Interviewer: The target is a DUF3127 domain-containing protein from an unclassified Chryseobacterium, possibly just one domain of it: MKIRAKLFLYKEGRNKPFESGYRPLFDFGSTSLVSGRITLPLEKKLVYPGEEIKVEIDFISKGYFGKKLKVKEKILFSESKVPLGEIEIIEIL

The starting minibinder has 90 residues: SNADRILNLLRSEQNSSSAPPFLRAVLEKAIEEVEETIRQPDGEPSMMWLVQVAVDILLEGVEEYEAIPGGEKPVKLLERAIKIVRKLLQ

Structure prediction before any mutation:
Amino acid sequence: MKIRAKLFLYKEGRNKPFESGYRPLFDFGSTSLVSGRITLPLEKKLVYPGEEIKVEIDFISKGYFGKKLKVKEKILFSESKVPLGEIEIIEIL
Amino acid sequence: SNADRILNLLRSEQNSSSAPPFLRAVLEKAIEEVEETIRQPDGEPSMMWLVQVAVDILLEGVEEYEAIPGGEKPVKLLERAIKIVRKLLQ
């Protein structure tokens, strides 16, 4: 499953930027987090802390998303229990 | 490291003499996705993160084989692999 989203990497979220292929964990409000693979626009090589950018995200399973898989929904992402940033769902593809 | 622990476990399961070709293929994809994940670290990747990446790839395999006749044994083998990987969190 693929979505388009507006991603914001918190200024204090990471010390290093990330590139296409980054696969953090997303909190759709279920009992477990779901990993999603981020693809940047062709022109964008890196996303730095404090930046906001439109991305595509690939998720492996539809079954983990509950009622939070909808346009305008805000979803936190992380590499642990501490959120590093957030996305706002623009489109479900 | 957490990366070494999970990769060693996945490779051990992949190289088992009892692992059929389809299981080796799904485990290879899980190894590849864990390796890609650790290429972009911001410090030591948590075991929670790496386990969930591997589990999500194995669950993709479960969904694939659930959809076909005779997929019950492949699903059972993949679910066993998921349980083994999740033990890294214990």
């Amino acid at each position: 499953m693929k979505i388009r989203a507006k991603l914001f990497l918190y200024k204090e979220g990471r010390n290093k930027p990330f590139e296409s292929g980054y696969r953090p964990l997303f909190d759709f409000g279920s009992t477990s987090l779901v990993s999603g693979r981020i693809t940047l626009p062709l022109e964008k090589k890196l996303v730095y802390p404090g930046e906001e950018i439109k991305v595509e995200i690939d998720f492996i399973s539809k079954g983990y998303f509950g009622k939070k898989l909808k346009v305008k929904e805000k979803i936190l992402f992380s590499e642990s229990k501490v959120p590093l940033g957030e996305i706002e769902i623009i489109e479900i593809l | 490291s957490n990366a070494d622990r999970i990769l060693n476990l996945l490779r051990s399961e992949q190289n088992s003499s009892s692992a059929p070709p389809f299981l080796r293929a799904v485990l290879e994809k899980a190894i590849e996705e864990v390796e890609e994940t650790i290429r972009q670290p911001d410090g030591e990747p948590s075991m929670m993160w790496l386990v969930q990446v591997a589990v999500d790839i194995l669950l993709e395999g479960v969904e694939e084989y659930e959809a076909i006749p005779g997929g019950e044994k492949p699903v059972k083998l993949l679910e066993r692999a998921i349980k083994i990987v999740r033990k890294l969190l214990q």

Where do they meet?

Designer: The binder's second and third helices and their connecting loop face the target's Arg14–Leu25, Leu33–Arg37, Ile60–Lys62 and Glu79–Lys81, a mix of loops and strands. All structures and effects on binding here are computational predictions, not measurements.

Interviewer: Take the binder changes Q40L and V53D. In helix 2, Gln40 hydrogen-bonds with target Arg14 and the Glu19 and Ser20 backbone. In helix 3, Val53 rests against target Arg23.

Designer: The predicted effect is strongly negative. No reliable pose emerges, so neither change can be singled out.

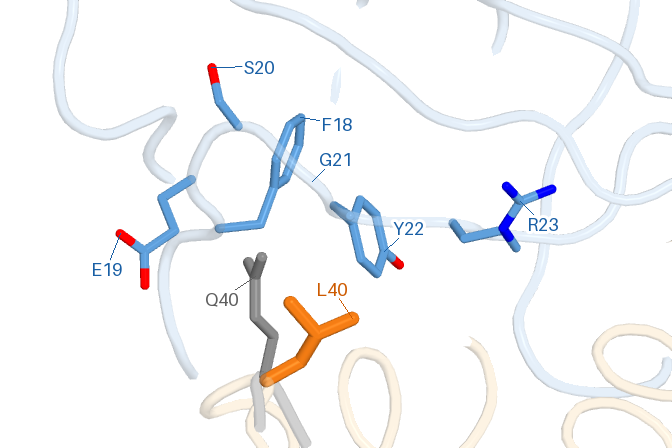
Q40L overlaid on the earlier pose near target Glu19, Ser20 and Tyr22, with the old side chain gray, the new orange and target residues blue. These views use one predicted model apiece and draw its polar contacts as dashes; only those that persist from model to model count as bonds in the text.

Interviewer: What about W49F? Trp49, in helix 3, contacts target Tyr22 through Leu25 and Glu79, and hydrogen-bonds to the Arg23 backbone.

Designer: It is predicted to diminish binding sharply. Phenylalanine loses target Tyr22 and the hydrogen bond, probably because its smaller ring lacks tryptophan's NH donor.

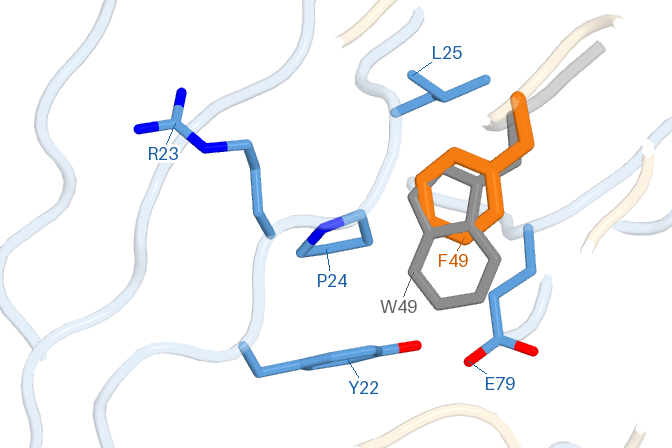
W49F beside target Tyr22, Arg23 and Leu25.

Interviewer: And Q40N with M48E? Gln40 bonds to the target's loop, while Met48, in helix 3, leans on target Ser80 and Lys81.

Designer: The pair is predicted to be neutral. Asn40 only grazes the loop and Glu48 has no lasting contact. New contacts from binder Leu59 and Val62 to target Ile60 and Lys62 may compensate.

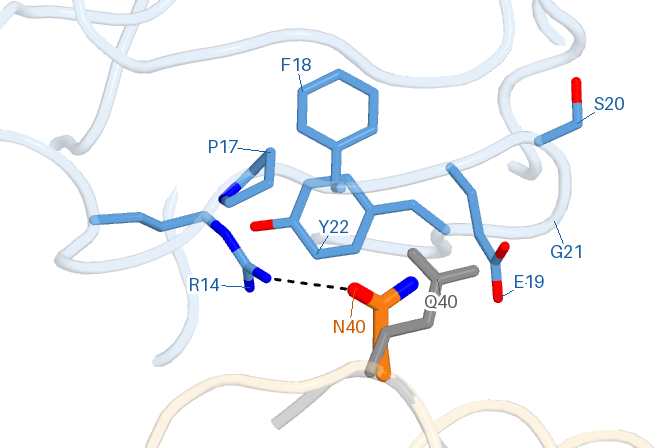
Q40N near target Arg14, Glu19 and Tyr22.

Interviewer: Q52W and D56E, both in helix 3? Gln52 touches target Leu25 and bonds to the Leu33 backbone; Asp56 bonds to target Ser35.

Designer: Together they are predicted to be highly deleterious. The hydrogen bonds survive and Trp52 adds target Ser32, so the contacts don't explain it.

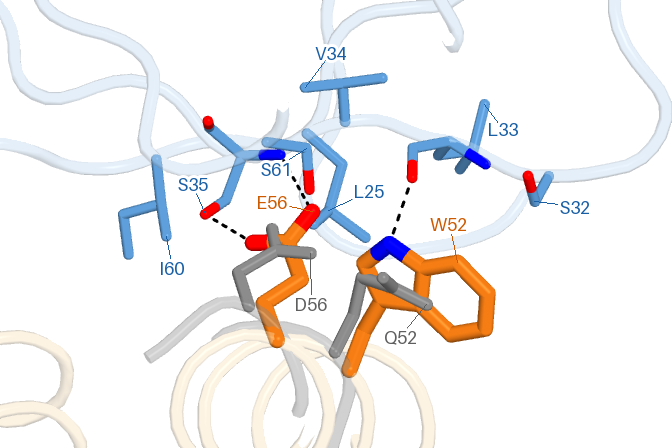
Q52W and D56E near target Leu25, Leu33 and Ser35.

Interviewer: Suppose W49R comes with V53I. Both original residues lie against target Arg23.

Designer: Predicted binding is greatly diminished, with no dependable pose. Replacing a broad ring with a positive charge beside that arginine is a plausible cause, though it isn't isolated.

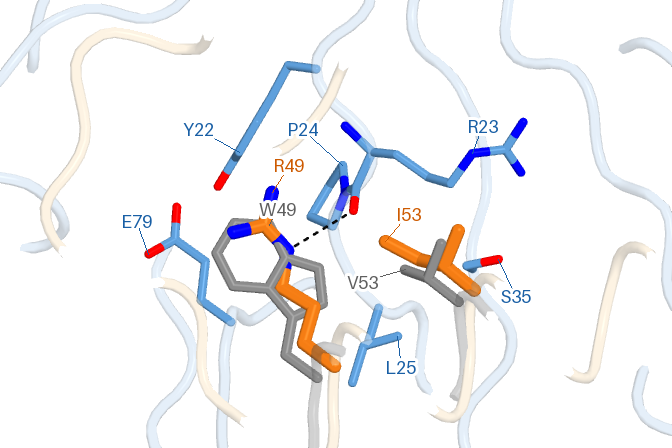
W49R and V53I near target Arg23 and Leu25.

Interviewer: D56M alone? Asp56 bonds to both the side chain and backbone of target Ser35.

Designer: The predicted effect is negative. Methionine reaches target Val34 and Tyr64 but loses those bonds, suggesting this spot prefers a good hydrogen-bond acceptor.

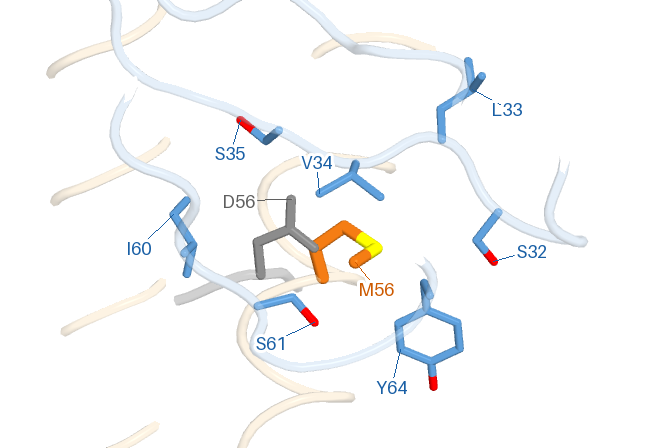
D56M near target Val34, Ser35 and Tyr64.

Interviewer: How about Q40Y with M48E, replacing the residues facing target Glu19 and Ser80?

Designer: That mutant is predicted to be deleterious. Tyr40 keeps bonds to target Arg14 and Ser20 but loses the one to Glu19, and Glu48 again finds no partner. Since Glu48 is tolerated alongside Asn40, tyrosine may suit this loop less well.

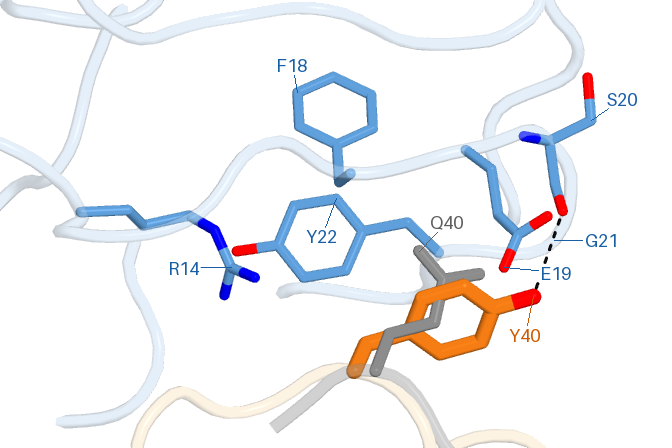
Q40Y beside target Glu19, Ser20 and Tyr22.

Interviewer: Q52E and V53E? Gln52 bonds to the target's Leu33 backbone, and Val53 touches its Arg23.

Designer: They are predicted to diminish binding. Glu52 loses target Leu33, perhaps for want of an amide donor. Glu53 bonds to target Ser35, while binder Asp56 loses a bond there, so the acids may compete.

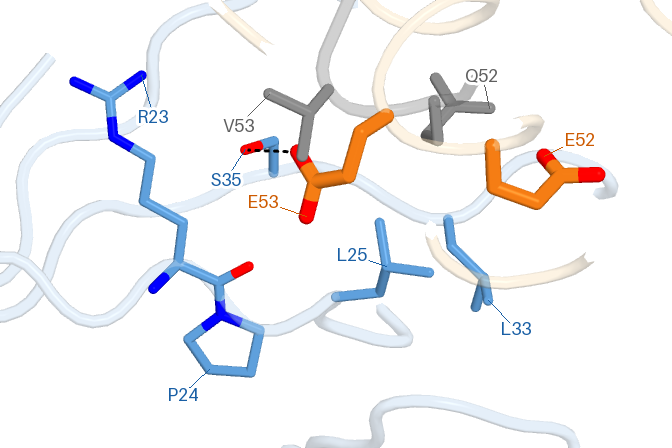
Q52E and V53E near target Leu25, Leu33 and Ser35.

Interviewer: E36D with L59Y? Glu36, in helix 2, skims target Ser20 and Gly21; Leu59, in helix 3, skims target Tyr64.

Designer: The predicted effect is neutral, leaving the start as the running best. Asp36 gains a salt bridge to target Arg37, and Tyr59 brushes target Ser61. Peripheral contacts like these may add little.

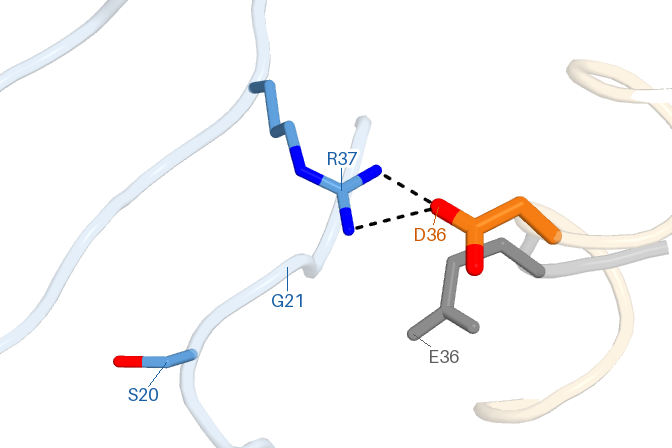
E36D near target Ser20, Gly21 and Arg37.

Interviewer: Q40M by itself? Gln40 has those bonds to target Arg14, Glu19 and Ser20.

Designer: It is predicted to boost binding and becomes the running best. Met40 keeps the backbone bond to target Arg14 and lies against Phe18, Glu19, Gly21 and Tyr22. Its flexible, unbranched chain may pack well enough to outweigh the lost bonds.

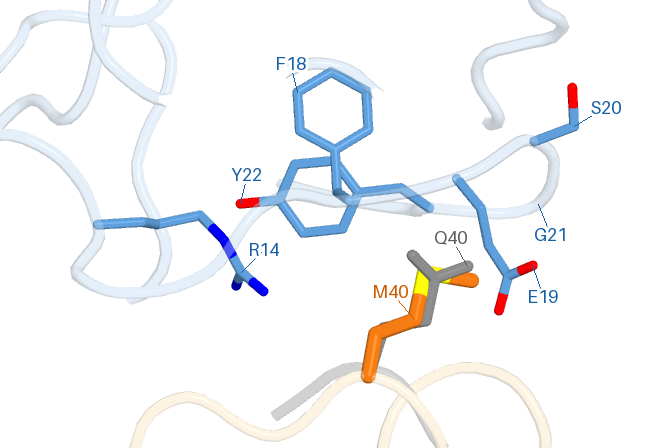
Q40M beside target Phe18, Glu19, Gly21 and Tyr22.

Interviewer: And W49F on this background, where Trp49 still touches target Tyr22 and bonds to the Arg23 backbone?

Designer: The predicted effect is strongly negative again. The same contact and bond disappear, reinforcing the inference that aromatic character alone is insufficient.

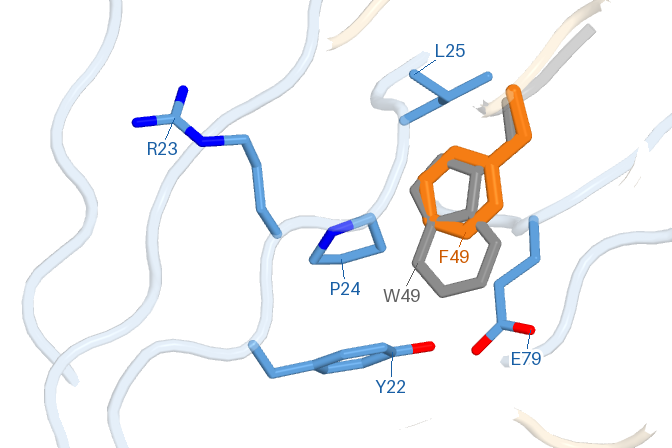
W49F near target Tyr22, Arg23 and Glu79.

Interviewer: M40L with M48Y? Met40 lies along target Phe18 to Tyr22, and Met48 touches target Ser80.

Designer: This mutant is predicted to be severely deleterious. Leu40 loses target Phe18 and Gly21, while Tyr48 turns to Leu25 and Leu33. Branching at 40 or bulk at 48 could be responsible.

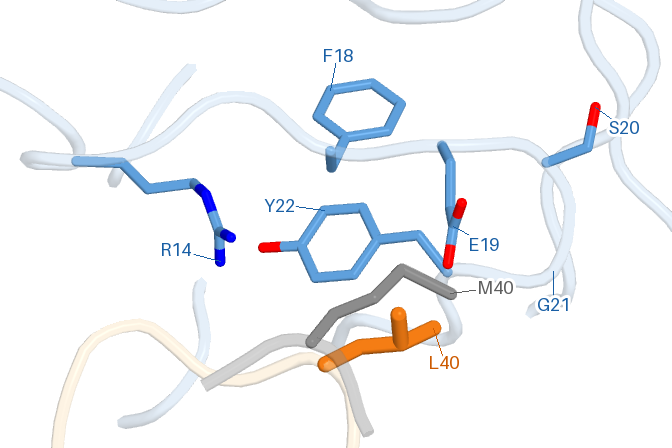
M40L near target Phe18, Glu19 and Tyr22.

Interviewer: What if M48E is the only change to the running best, replacing that partner of target Ser80?

Designer: The predicted effect is negative. Glutamate makes no stable contact, despite target Lys81 nearby. Nonpolar packing seems useful here, although the neutral result with Asn40 suggests context matters.

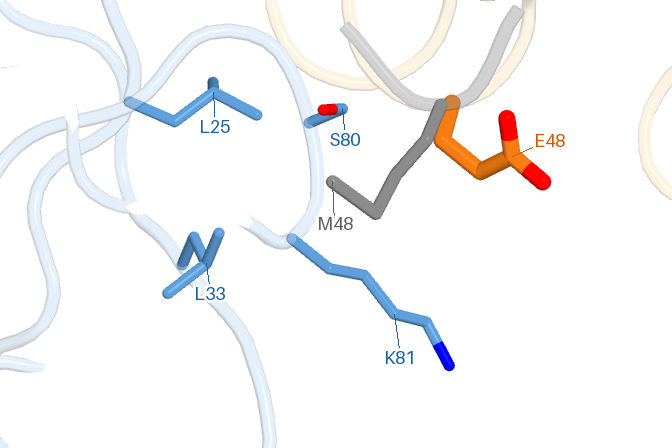
M48E near target Ser80 and Lys81.

Interviewer: Q52Y and E66Y? Gln52 bonds to the target's Leu33 backbone, and Glu66, in helix 3, forms a salt bridge with target Lys62.

Designer: They are predicted to diminish binding. Tyr52 keeps its packing but loses the bond, and Tyr66 loses its partner altogether. Either polar loss could matter.

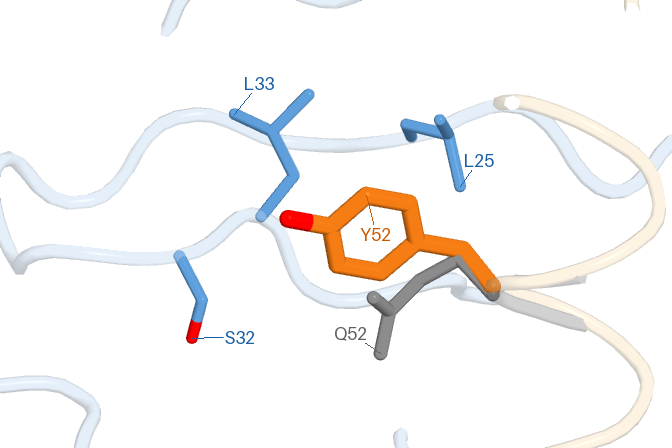
Q52Y beside target Leu25, Ser32 and Leu33.

Interviewer: K87E? Lys87, in helix 4, has no persistent target contact.

Designer: It is predicted to be neutral and isn't kept. Glu87 also stays clear of the target, which probably explains it.

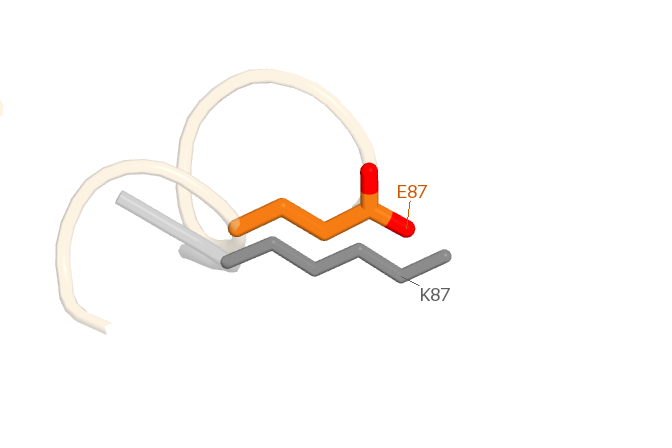
K87E, with no target residue close enough to draw.

Interviewer: M48L with I57Q? Met48 meets target Ser80, and Ile57, in helix 3, just brushes target Arg23.

Designer: The pair is predicted to be beneficial, and both join the running best. Leu48 keeps target Ser80, Gln57 bonds to target Arg23, and binder Glu33 gains a salt bridge to target Arg37. Compact packing and added polar contacts may both help.

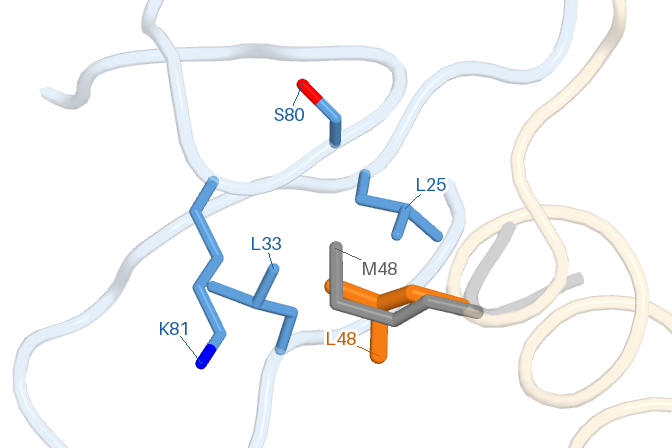
M48L near target Ser80 and Lys81.

Interviewer: L48Y and Q57M, replacing those partners of target Ser80 and Arg23?

Designer: Predicted binding is heavily diminished. The pose shifts: Tyr48 spreads onto target Leu25 and Leu33, Met57 moves to target Ile60 and Ser61, and binder Met40 loses its bond to target Arg14. Both Tyr48 mutants fare badly, hinting at excess bulk, but neither isolates it.

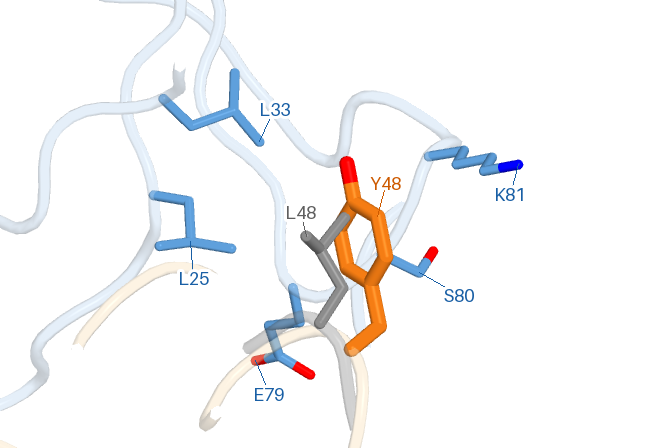
L48Y near target Leu25, Leu33 and Ser80.

Interviewer: M40Q with P41A? Met40 touches target Glu19, Gly21 and Tyr22. Pro41, in the connecting loop, grazes target Arg14 and Lys16.

Designer: The predicted effect is positive, giving a new running best. Gln40 regains its bonds to target Glu19 and Ser20, and Ala41 makes a backbone bond to target Lys16, though Gln57 loses its bond to target Arg23. Removing proline frees a backbone NH and may let the loop settle. Methionine beat glutamine earlier, so context probably matters.

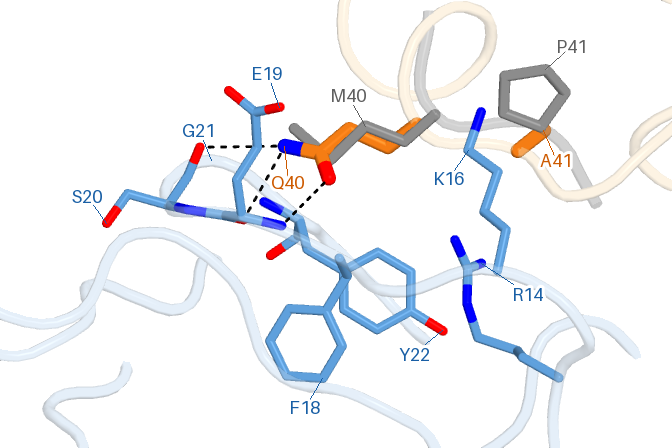
M40Q and P41A near target Lys16, Glu19 and Ser20.

Interviewer: A25K with Q57I? Ala25, in helix 2, makes no regular target contact, and Gln57 now only skims target Arg23.

Designer: This mutant is predicted to be neutral and isn't carried forward. Lys25 stays clear and Ile57 merely skims the same arginine, so position 57 seems to contribute little here.

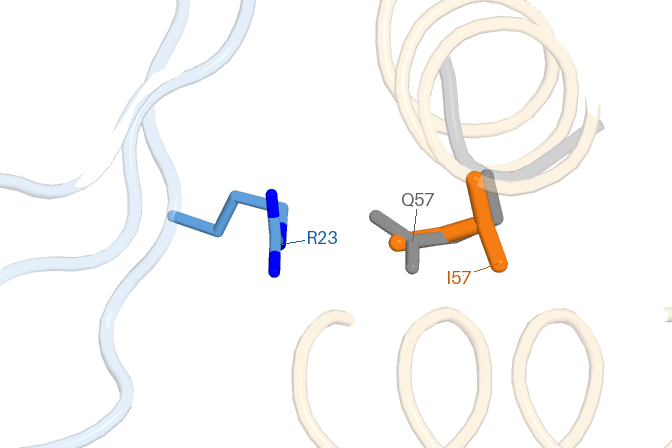
Q57I beside target Arg23.

Interviewer: Which design is best overall?

Designer: The one carrying P41A, M48L and I57Q, with Gln40 restored. It has a confidently modelled interface and far better predicted binding than the start: SNADRILNLLRSEQNSSSAPPFLRAVLEKAIEEVEETIRQADGEPSMLWLVQVAVDQLLEGVEEYEAIPGGEKPVKLLERAIKIVRKLLQ

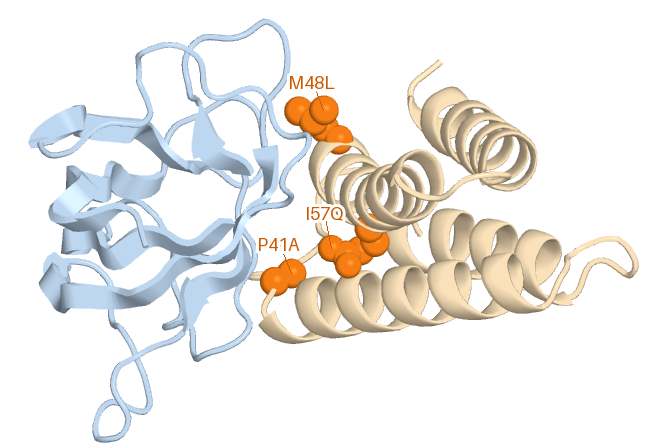
The final complex, with the target pale blue, the binder pale orange and side chains differing from the start as orange spheres.

Interviewer: So what does this target want?

Designer: The predictions favor binder Trp49, covering target Tyr22 through Leu25 and bonding to the Arg23 backbone. They favor polar partners for the target's strand edge and adjoining loop: binder Asp56 for Ser35 and Gln52 for Leu33. Position 40 suits glutamine or methionine, with the Gln40–Ala41 pairing best along the target's Arg14–Ser20 loop. Position 48 suits a moderate nonpolar side chain such as leucine against target Ser80. Binder Glu33 and Glu66 supply salt bridges to target Arg23 and Lys62.

The predictions argue against replacing Trp49, putting methionine at 56 or glutamate at 48. Less certainly, because those changes come in pairs, they disfavor leucine at 40, large rings at 48 or 52, and acids at 53.